# Antibody recognition of a Desulfonema PIN domain-containing protein

Target, a PIN domain-containing protein from Desulfonema: MNNNMENYLLDTNHCIYVINGIDKKTSRKTETEHKVIKKIKTIQSEIFISEVTLGELYFGAANSNRKEYNLKRIELFKQIIMPVTIDEDIWRLFGETKAMLRKRGKSIADMDLLIACTSRIFGFILVTNDKDFDVLPDDFLKENWAE

Starting antibody Fv (heavy chain HC and light chain LC, each numbered sequentially): VH: EVQLVQSGAEVKKPGASVKVSCKASGYTSTGDFVYWVRQAPGQGLEWIGEILSDGSLKNFNEKFKSRATLTVDTSTSTAYLELSSLRSEDTAVYYCARFQREHYWGQGTLVTVSS VL: DIQMTQSPSSLSASVGDRVTITCKASQNIEFFLAWFQQKPGKAPKGLIYSIKKLYSGVPSRFSGSGSGTDFTLTISSLQPEDFATYYCQQPDPTSLTFGQGTKVEIK

Modelled complex:
């Protein structure tokens, strides 16, 4: 375990694993959902998400057959994670990193890049199982809780 | 800092309705629920229902669903609980609350239903 | 609905005592378990959310623990201002339920 950075920022997929894993209308957790929930219970420090992820979760609720139920689940989820706003420092890093990746013939979706830049600015460990983040420099710290 | 200020005490006859207000001041979030909870004399806390601060989502305790109405006036940041067909067992202190990572409770509104 | 059962319903203790209050849920609770304090004639006050996280301004002598269906509020060294009634609460999307309360009285 890397103890240099104790605070974590979850990507959208890991948020979905948690929200779906605690859903009382679902009879069983998947193995991934169980693993992520178990890991969260061991974390003593704060767990964060980007407001980009929050927007994606609200889209998922609005696009679902259970809009009201899912909106309440998102509100409850905020008790165990803290949304982080995107400030000017994050936008600057986003522009710089995107330009650097383009010069190297690499790309990542803009929403994913904003999430990663949020984690980098605050010194958080990005929790993701998405290999698209592997294009980022080594100073973007990552862990995978889904494996 | 959020403060929740409730309307004053009320005395009602059986069969009447009561409408309790809960005005939020300070910081408010449109994605935050206003919860309604009551406490009968000498009893514990009982959830009545909740309403999203923009009014778009309501959930009710089944016990109250047929008699409770929840509304929000977003222009004044005020939530309302209306409880109809009052009975003596509805005598209680009625609270509004917001609780997520921070908690805010109104001061309570005593509703007395005389028999 | 998830029923919440507290133990004991009341207890007597002295200043400086370690006090433990338990809350048992009828179904598993993964994260969302809160503790509230209420003094006579006053609104409830939040102590703990998410099983073990203290609300801002709550003294460190309060702690929460537990998992599954069994949860505990502990006051490590009871102070005069801690004589009150304590409630656990869970906010499941389909229902929100409180425990019946535990009254902590001076011995």
């Amino acid at each position: 375990m890397n103890n240099n950075m104790e605070n974590y920022l979850l990507d959208t997929n890991h948020c979905i694993y948690v929200i779906n894993g605690i859903d009382k209308k679902t009879s069983r957790k998947t193995e991934t959902e169980h693993k992520v929930i178990k890991k969260i219970k061991t974390i003593q420090s704060e767990i964060f998400i980007s407001e980009v992820t929050l927007g994606e979760l609200y889209f998922g609720a609005a696009n679902s057959n259970r809009k009201e139920y899912n909106l309440k689940r998102i509100e409850l989820f905020k008790q165990i994670i803290m949304p982080v706003t995107i400030d000017e420092d994050i936008w600057r890093l986003f522009g710089e990193t995107k330009a650097m990746l383009r010069k190297r013939g690499k790309s990542i979706a803009d929403m994913d890049l904003l999430i990663a830049c949020t984690s980098r600015i605050f010194g958080f460990i990005l929790v993701t199982n998405d290999k698209d983040f592997d294009v980022l420099p080594d100073d973007f710290l990552k862990e995978n809780w889904a494996e | 800092e959020v403060q929740l200020v409730q309307s004053g005490a009320e005395v009602k006859k059986p069969g009447a309705s009561v409408k309790v207000s809960c005005k939020a001041s300070g910081y408010t979030s449109t994605g935050d629920f206003v919860y309604w909870v009551r406490q009968a004399p000498g009893q514990g806390l009982e959830w009545i229902g909740e309403i999203l601060s923009d009014g778009s989502l309501k959930n009710f305790n089944e016990k109250f669903k047929s008699r409770a109405t929840l509304t929000v006036d977003t222009s004044t940041s005020t939530a309302y609980l209306e409880l109809s067909s009052l009975r003596s067992e509805d005598t209680a202190v009625y609270y509004c609350a917001r609780f997520q990572r921070e908690h805010y409770w109104g001061q309570g509104t005593l509703v007395t239903v005389s028999s | 609905d998830i029923q919440m059962t507290q133990s004991p319903s009341s207890l007597s203790a002295s200043v400086g005592d370690r006090v433990t209050i338990t809350c048992k849920a009828s179904q598993n609770i993964e994260f969302f378990l809160a503790w509230f304090q209420q003094k006579p004639g006053k609104a409830p006050k939040g102590l703990i959310y998410s099983i073990k996280k203290l609300y801002s301004g709550v003294p460190s002598r309060f702690s929460g623990s537990g998992s599954g269906t069994d949860f505990t509020l502990t006051i490590s060294s009871l102070q005069p201002e801690d004589f009150a009634t304590y409630y656990c609460q869970q906010p499941d999307p389909t229902s929100l339920t409180f425990g019946q309360g535990t009254k902590v009285e001076i011995k």

All structures and outcomes here come from computational prediction, not measurement, and real binding may differ.

## Round 1: HC Leu57Pro + HC Arg101Lys + LC Tyr49Asp

Binding-wise, this variant is predicted to be severely impaired. Originally, HC Leu57 rests on target Glu68 and Leu71, HC Arg101 forms a salt bridge with target Glu46, and LC Tyr49 lies against target Gln79. The variant cannot be placed reliably, so the cause is unresolved and the starting design remains the incumbent.

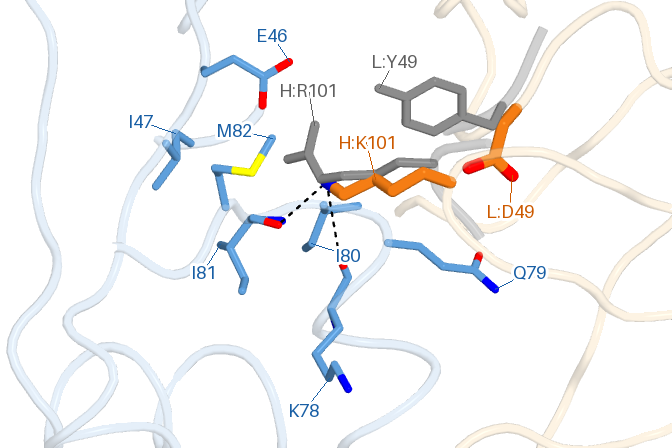
HC Arg101Lys and LC Tyr49Asp near target Glu46, Gln79 and Met82, with old side chains gray, new ones orange and target residues blue. The close-ups each come from a single predicted structure, whose polar contacts are dashed; the text counts only contacts that most of the models share.

## Round 2: HC Phe33Tyr + LC Phe31Ile

For binding to the target, this pair is expected to be very harmful. HC Phe33 lies against target Lys72 and Glu75, while LC Phe31 fills a largely hydrophobic patch including target Val18, Ile22, Ile37, Ile40 and Ile80. An added hydroxyl or a β-branched side chain could disturb these fits, but no dependable pose emerges to confirm either.

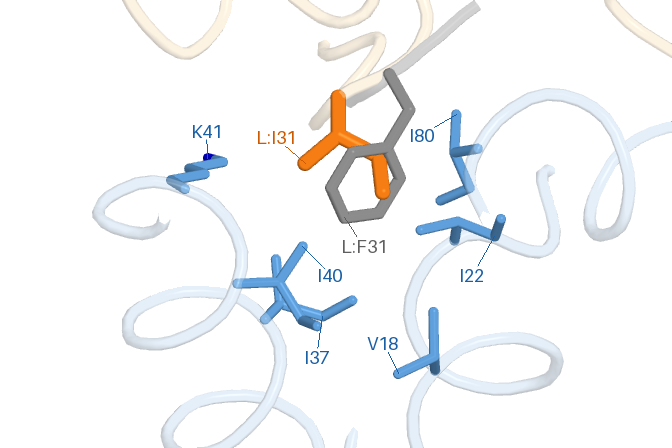
LC Phe31Ile among target Ile22, Ile37, Ile40 and Ile80.

## Round 3: LC Ser50Asp + LC Pro91Ser

In short, the prediction for this pair is much worse. LC Ser50 grazes target Gln79 and Ile80, and LC Pro91 sits on target Leu76. More polar groups may suit these aliphatic neighbours poorly, although the variant's position is again too uncertain to tell.

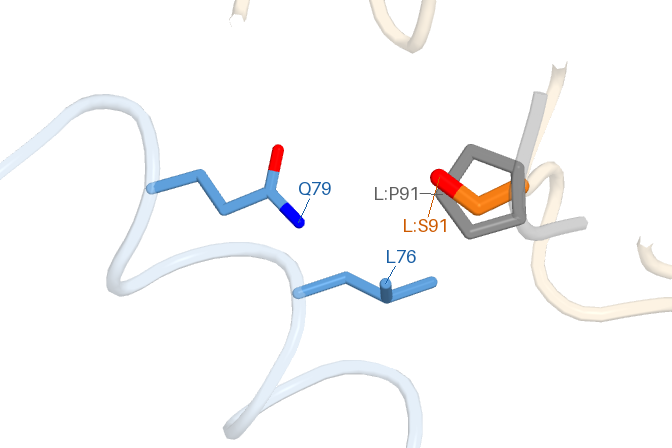
LC Pro91Ser, overlaid on the earlier design's pose, beside target Leu76 and Gln79.

## Round 4: HC Leu57Ile + LC Pro93Ile

The model expects improved binding from this variant, which becomes the incumbent. HC Ile57 preserves the packing on target Glu68 and Leu71. In CDR-L3, LC Ile93 keeps target Tyr69 and Lys72 and reaches Arg73, giving up Leu76 and a backbone hydrogen bond to Lys72. Isoleucine plausibly suits the aliphatic stems of these basic residues, but neither substitution is tested alone.

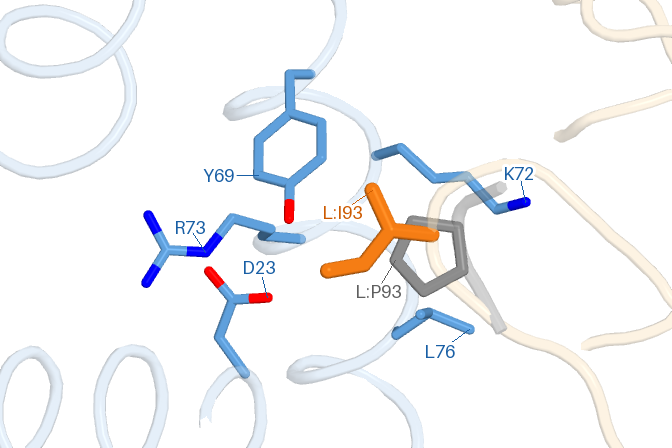
LC Pro93Ile beside target Tyr69, Lys72, Arg73 and Leu76.

## Round 5: HC Ile57His + HC Arg101Lys

This pair is predicted to do great harm to binding. HC His57 still meets target Glu68 but loses Leu71, perhaps because a polar ring replaces an aliphatic chain. HC Lys101 retains the salt bridge to target Glu46 but leaves Met82. The incumbent stands.

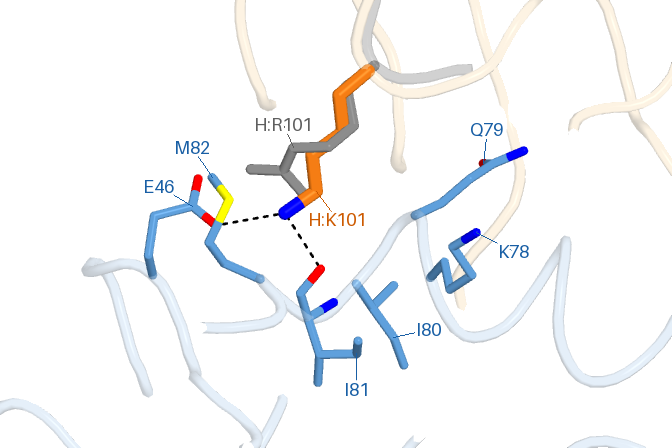
HC Arg101Lys near target Glu46, Gln79, Ile81 and Met82.

## Round 6: HC Ser56Asp + LC Pro91Phe

The computed verdict on this pair is far worse. HC residue 56 stays marginal, brushing target Lys67 instead of Glu68. LC Phe91 keeps target Leu76 and adds Gln79, and new hydrogen bonds appear elsewhere, although LC Asp92 loses its backbone bond to target Lys72. These contacts do not explain so large a decline.

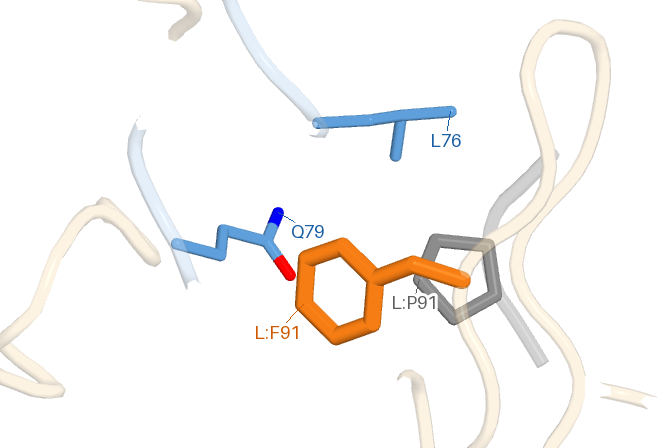
LC Pro91Phe against target Leu76 and Gln79.

## Round 7: HC Arg101Asn + LC Glu30Asp

Predicted binding is impaired in this variant. Short, neutral HC Asn101 forfeits the salt bridge to target Glu46 and the packing on Met82. LC Asp30 still pairs with target Lys29 and Lys41 but no longer lies against Ile22. Reach may matter at both positions, and neither change is kept.

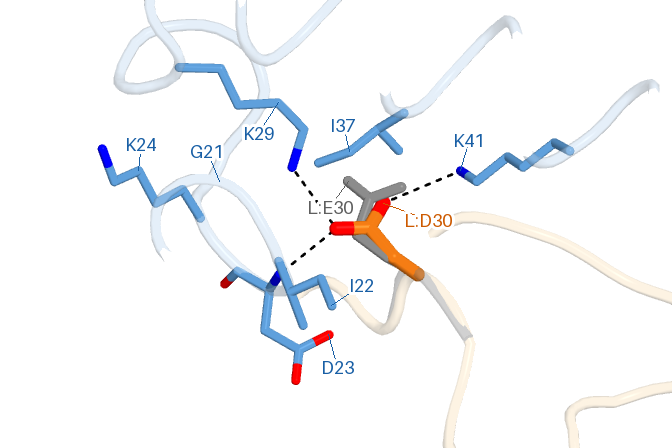
LC Glu30Asp near target Ile22, Lys29 and Lys41.

## Round 8: HC Phe33Val + HC Ser53Pro + LC Phe31Leu

For binding to the target, this trio is predicted to be beneficial, and it makes the new incumbent. HC Val33 keeps target Glu75 while releasing Lys72, and HC residue 53 makes no persistent contact in either form. LC Leu31 loses target Ile37 but holds Ile22, Ile40, Lys41 and Ile80, so this patch apparently needs no aromatic ring.

Nearby, HC Asp32 gains a salt bridge to target Lys78, and HC Tyr35 a hydrogen bond to target Gln79. Smaller side chains may let these partners meet, though the credit cannot be divided.

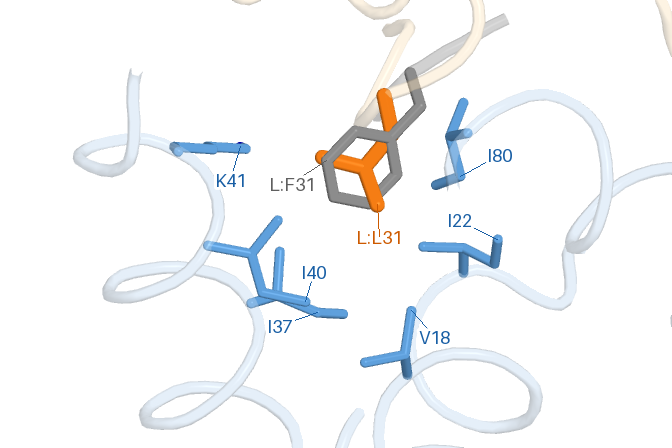
LC Phe31Leu among target Ile22, Ile37, Ile40, Lys41 and Ile80.

## Round 9: HC Leu52Ala + LC Ser50Tyr

In a word, the forecast for this pair is worse. HC residue 52 has no lasting contact before or after, and LC Tyr50 meets target Ile80 just as serine does. The newly acquired links to target Lys78 and Gln79 disappear, suggesting an indirect shift in the interface. The incumbent is retained.

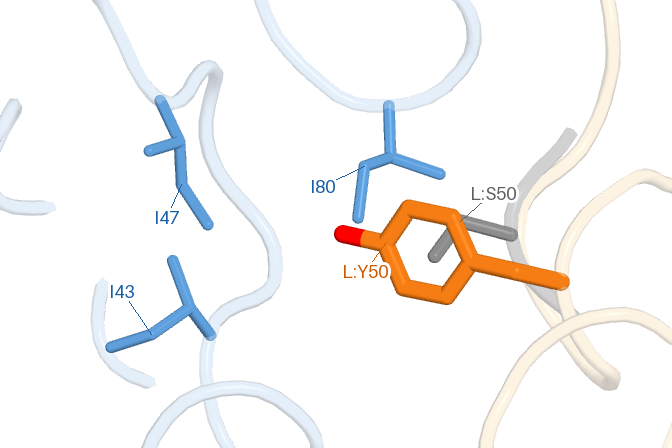
LC Ser50Tyr near target Ile43, Ile47 and Ile80.

## Round 10: HC Arg101Lys + LC Lys52Gln

Binding-wise, this variant is predicted to be essentially unchanged, and it is not adopted. HC Lys101 maintains the salt bridge to target Glu46 and packing on Met82, while losing Lys78 and Ile81. Like lysine, LC Gln52 hydrogen-bonds to the backbone of target Lys41, and it trades a bond to Gln44 for one to Ile43. Lysine thus seems tolerable at HC 101, casting suspicion on its companion substitutions in rounds 1 and 5.

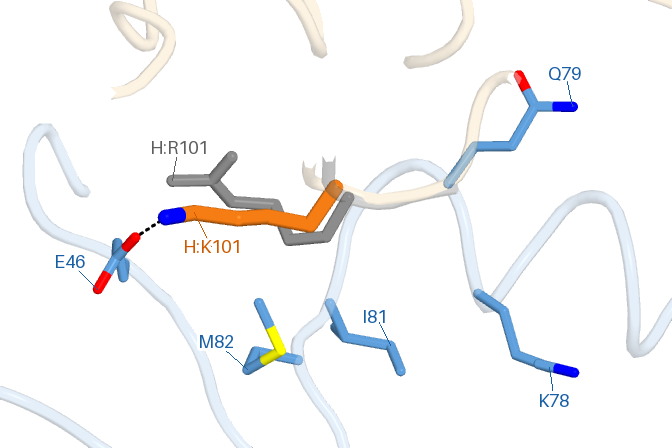
HC Arg101Lys near target Glu46, Lys78, Ile81 and Met82.

## Round 11: LC Glu30Thr + LC Ile93Leu

The modelled effect of this pair on binding is harmful. Uncharged LC Thr30 loses the salt bridges to target Lys29 and Lys41. LC Leu93 touches target Arg73 and Leu76 but abandons Tyr69 and Lys72, and LC Asp92 loses its salt bridge to target Lys24. Both charge and side-chain shape may count against the variant.

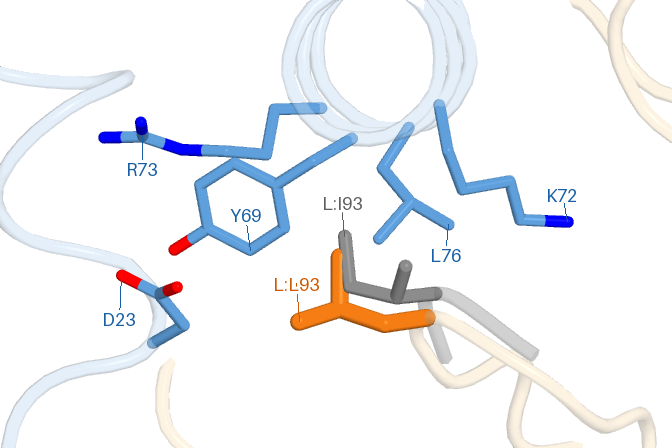
LC Ile93Leu near target Tyr69, Lys72, Arg73 and Leu76.

## Round 12: HC Leu52Tyr + LC Thr94Asp

Summed up in a word, this pair is predicted to be better, and it is carried forward. In CDR-H2, HC Tyr52 lies against target Lys72 and Glu75, where leucine makes no stable contact. LC Asp94 gives up threonine's faint touch on target Lys72. That lysine also gains a hydrogen bond from HC Asn59, while losing its salt bridge to HC Glu50 and its bonds to the CDR-L3 backbone. A broad ring covering the helix is a plausible source of the gain, though not an isolated one.

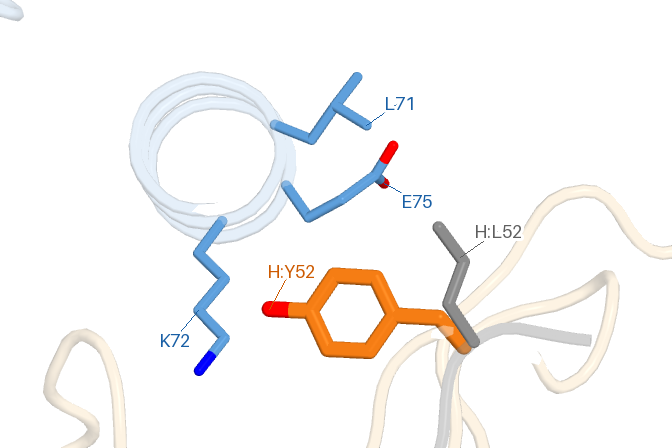
HC Leu52Tyr beside target Leu71, Lys72 and Glu75.

## Round 13: HC Tyr52Leu + HC Phe99Asn

This variant's binding is expected to be greatly impaired. Restored HC Leu52 only skims target Glu75 and misses Lys72. In CDR-H3, HC Asn99 keeps the packing on target Gln79 and adds a hydrogen bond to it, while HC Tyr35 loses its own. That exchange apparently cannot make up for removing both rings, so the incumbent stays.

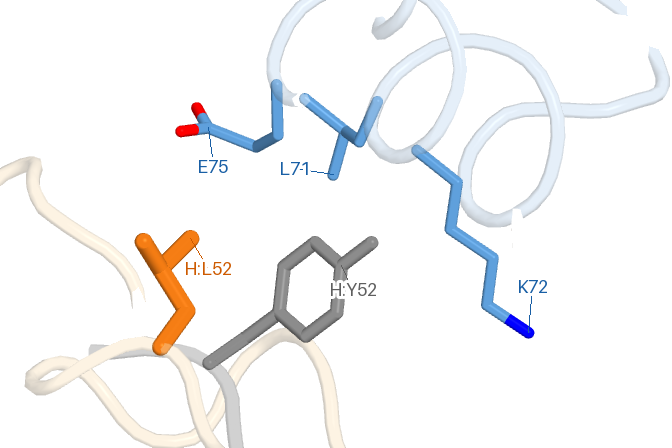
HC Tyr52Leu beside target Leu71, Lys72 and Glu75.

## Round 14: LC Phe32Trp + LC Lys53Val

For target binding, this pair is computed to be highly detrimental. LC Trp32 keeps target Ile22, Leu76 and Ile80 and bonds to the Leu76 backbone, but loses Phe77. LC Val53 cannot reproduce lysine's hydrogen bond to the backbone of target Ile43, and shifts from Ile47 to Ser45 and Glu46. Polar contacts form elsewhere, but a poorer hydrophobic fit may outweigh them.

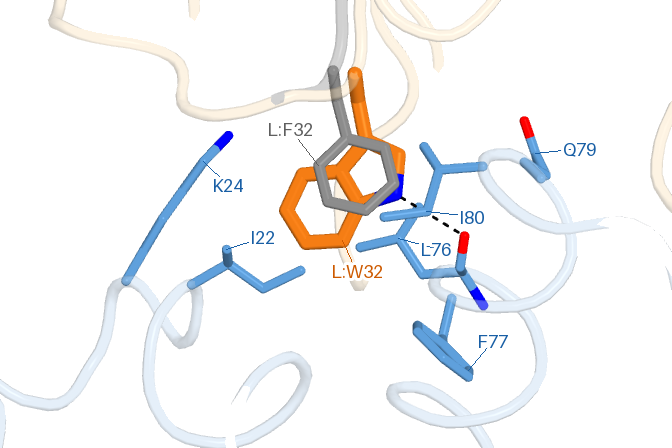
LC Phe32Trp among target Ile22, Leu76, Phe77 and Ile80.

## Round 15: HC Glu102Lys + LC Pro91Ile

The one-word prediction for this pair is worse. HC residue 102 reverses its charge without engaging the target. LC Ile91 keeps target Gln79 but loses Leu76. LC Leu31 also parts from target Ile22, and HC Tyr35 from target Gln79, hinting that proline helps position the surrounding residues.

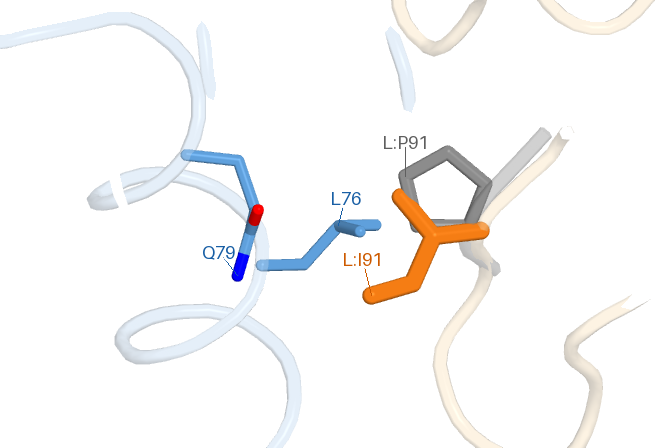
LC Pro91Ile beside target Leu76 and Gln79.

## Round 16: LC Lys53Met + LC Pro91Ile

Binding is predicted to be impaired for this variant. LC Met53, lacking lysine's amine, leaves target Ile43 and Ile47 for Gln44, Ser45 and Glu46. LC Ile91 again loses target Leu76, and the same LC Leu31 and HC Tyr35 contacts vanish. Their recurrence with a different companion substitution points toward the loss of proline.

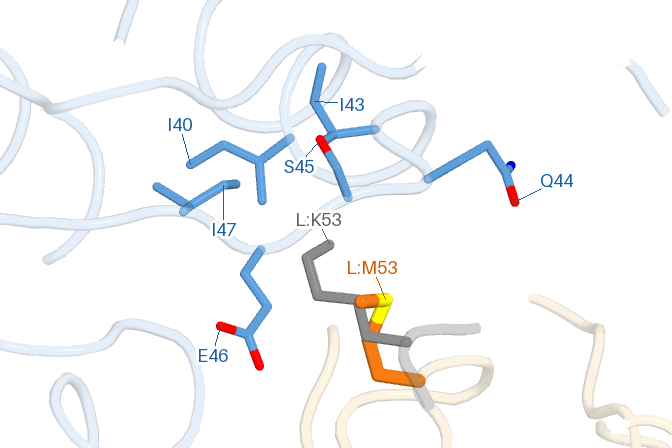
LC Lys53Met near target Ile43, Gln44, Ser45, Glu46 and Ile47.

## Round 17: HC Phe99Leu + LC Ile93Val

This pair is expected to harm binding and is not kept. HC Leu99 scarcely reaches target Gln79, which phenylalanine packs against. LC Val93 preserves isoleucine's contacts with target Tyr69, Lys72 and Arg73. The missing ring is the more visible loss, although the smaller valine may contribute.

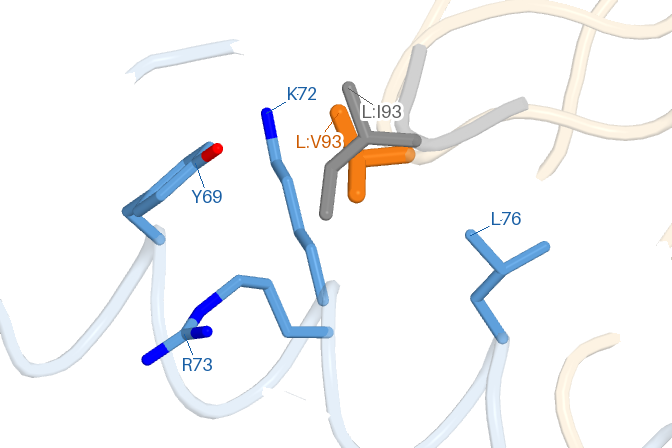
LC Ile93Val beside target Tyr69, Lys72 and Arg73.

## What the predictions favor

The best design is the incumbent from round 12, with a confidently modelled interface and far better predicted binding than the start. It carries HC Phe33Val + HC Leu52Tyr + HC Ser53Pro + HC Leu57Ile + LC Phe31Leu + LC Pro93Ile + LC Thr94Asp.

Final design: VH: EVQLVQSGAEVKKPGASVKVSCKASGYTSTGDVVYWVRQAPGQGLEWIGEIYPDGSIKNFNEKFKSRATLTVDTSTSTAYLELSSLRSEDTAVYYCARFQREHYWGQGTLVTVSS VL: DIQMTQSPSSLSASVGDRVTITCKASQNIELFLAWFQQKPGKAPKGLIYSIKKLYSGVPSRFSGSGSGTDFTLTISSLQPEDFATYYCQQPDIDSLTFGQGTKVEIK

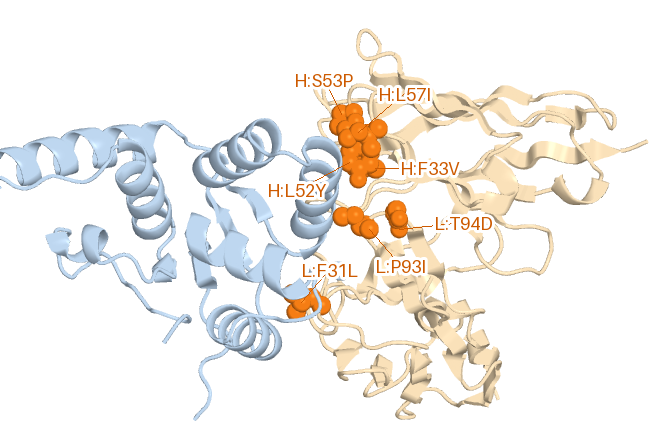
The whole final complex, with the target pale blue, the binder pale orange and side chains that differ from the start as orange spheres.

The predictions favor close nonpolar packing along the target helix from Glu68 to Ile80 and on the adjoining patch around Ile22 and Ile40. LC Leu31 and LC Phe32 cover the patch, and LC Pro91 sits on target Leu76. Isoleucines at HC 57 and LC 93 and a compact valine at HC 33 line the helix. Aromatic rings are preferred at HC 52, over target Lys72 and Glu75, and at HC 99, against target Gln79.

Polar groups complete the modelled fit: a long acidic side chain at LC 30 for target Lys29 and Lys41, LC Asp92 for target Lys24, and HC Tyr35 for target Gln79. Hydrogen-bond donors at LC 52 and 53 suit the target backbone from Lys41 to Ile43, and a long basic residue suits HC 101, near target Glu46 and Met82.

Because substitutions come in groups, the cautions are inferences. The predictions disfavor replacing LC Pro91, shortening LC Glu30 or HC Arg101, enlarging LC Phe32, making LC Lys53 nonpolar, and giving up the rings at HC 52 and 99. They also give little reason to trade close packing for an extra hydrogen bond.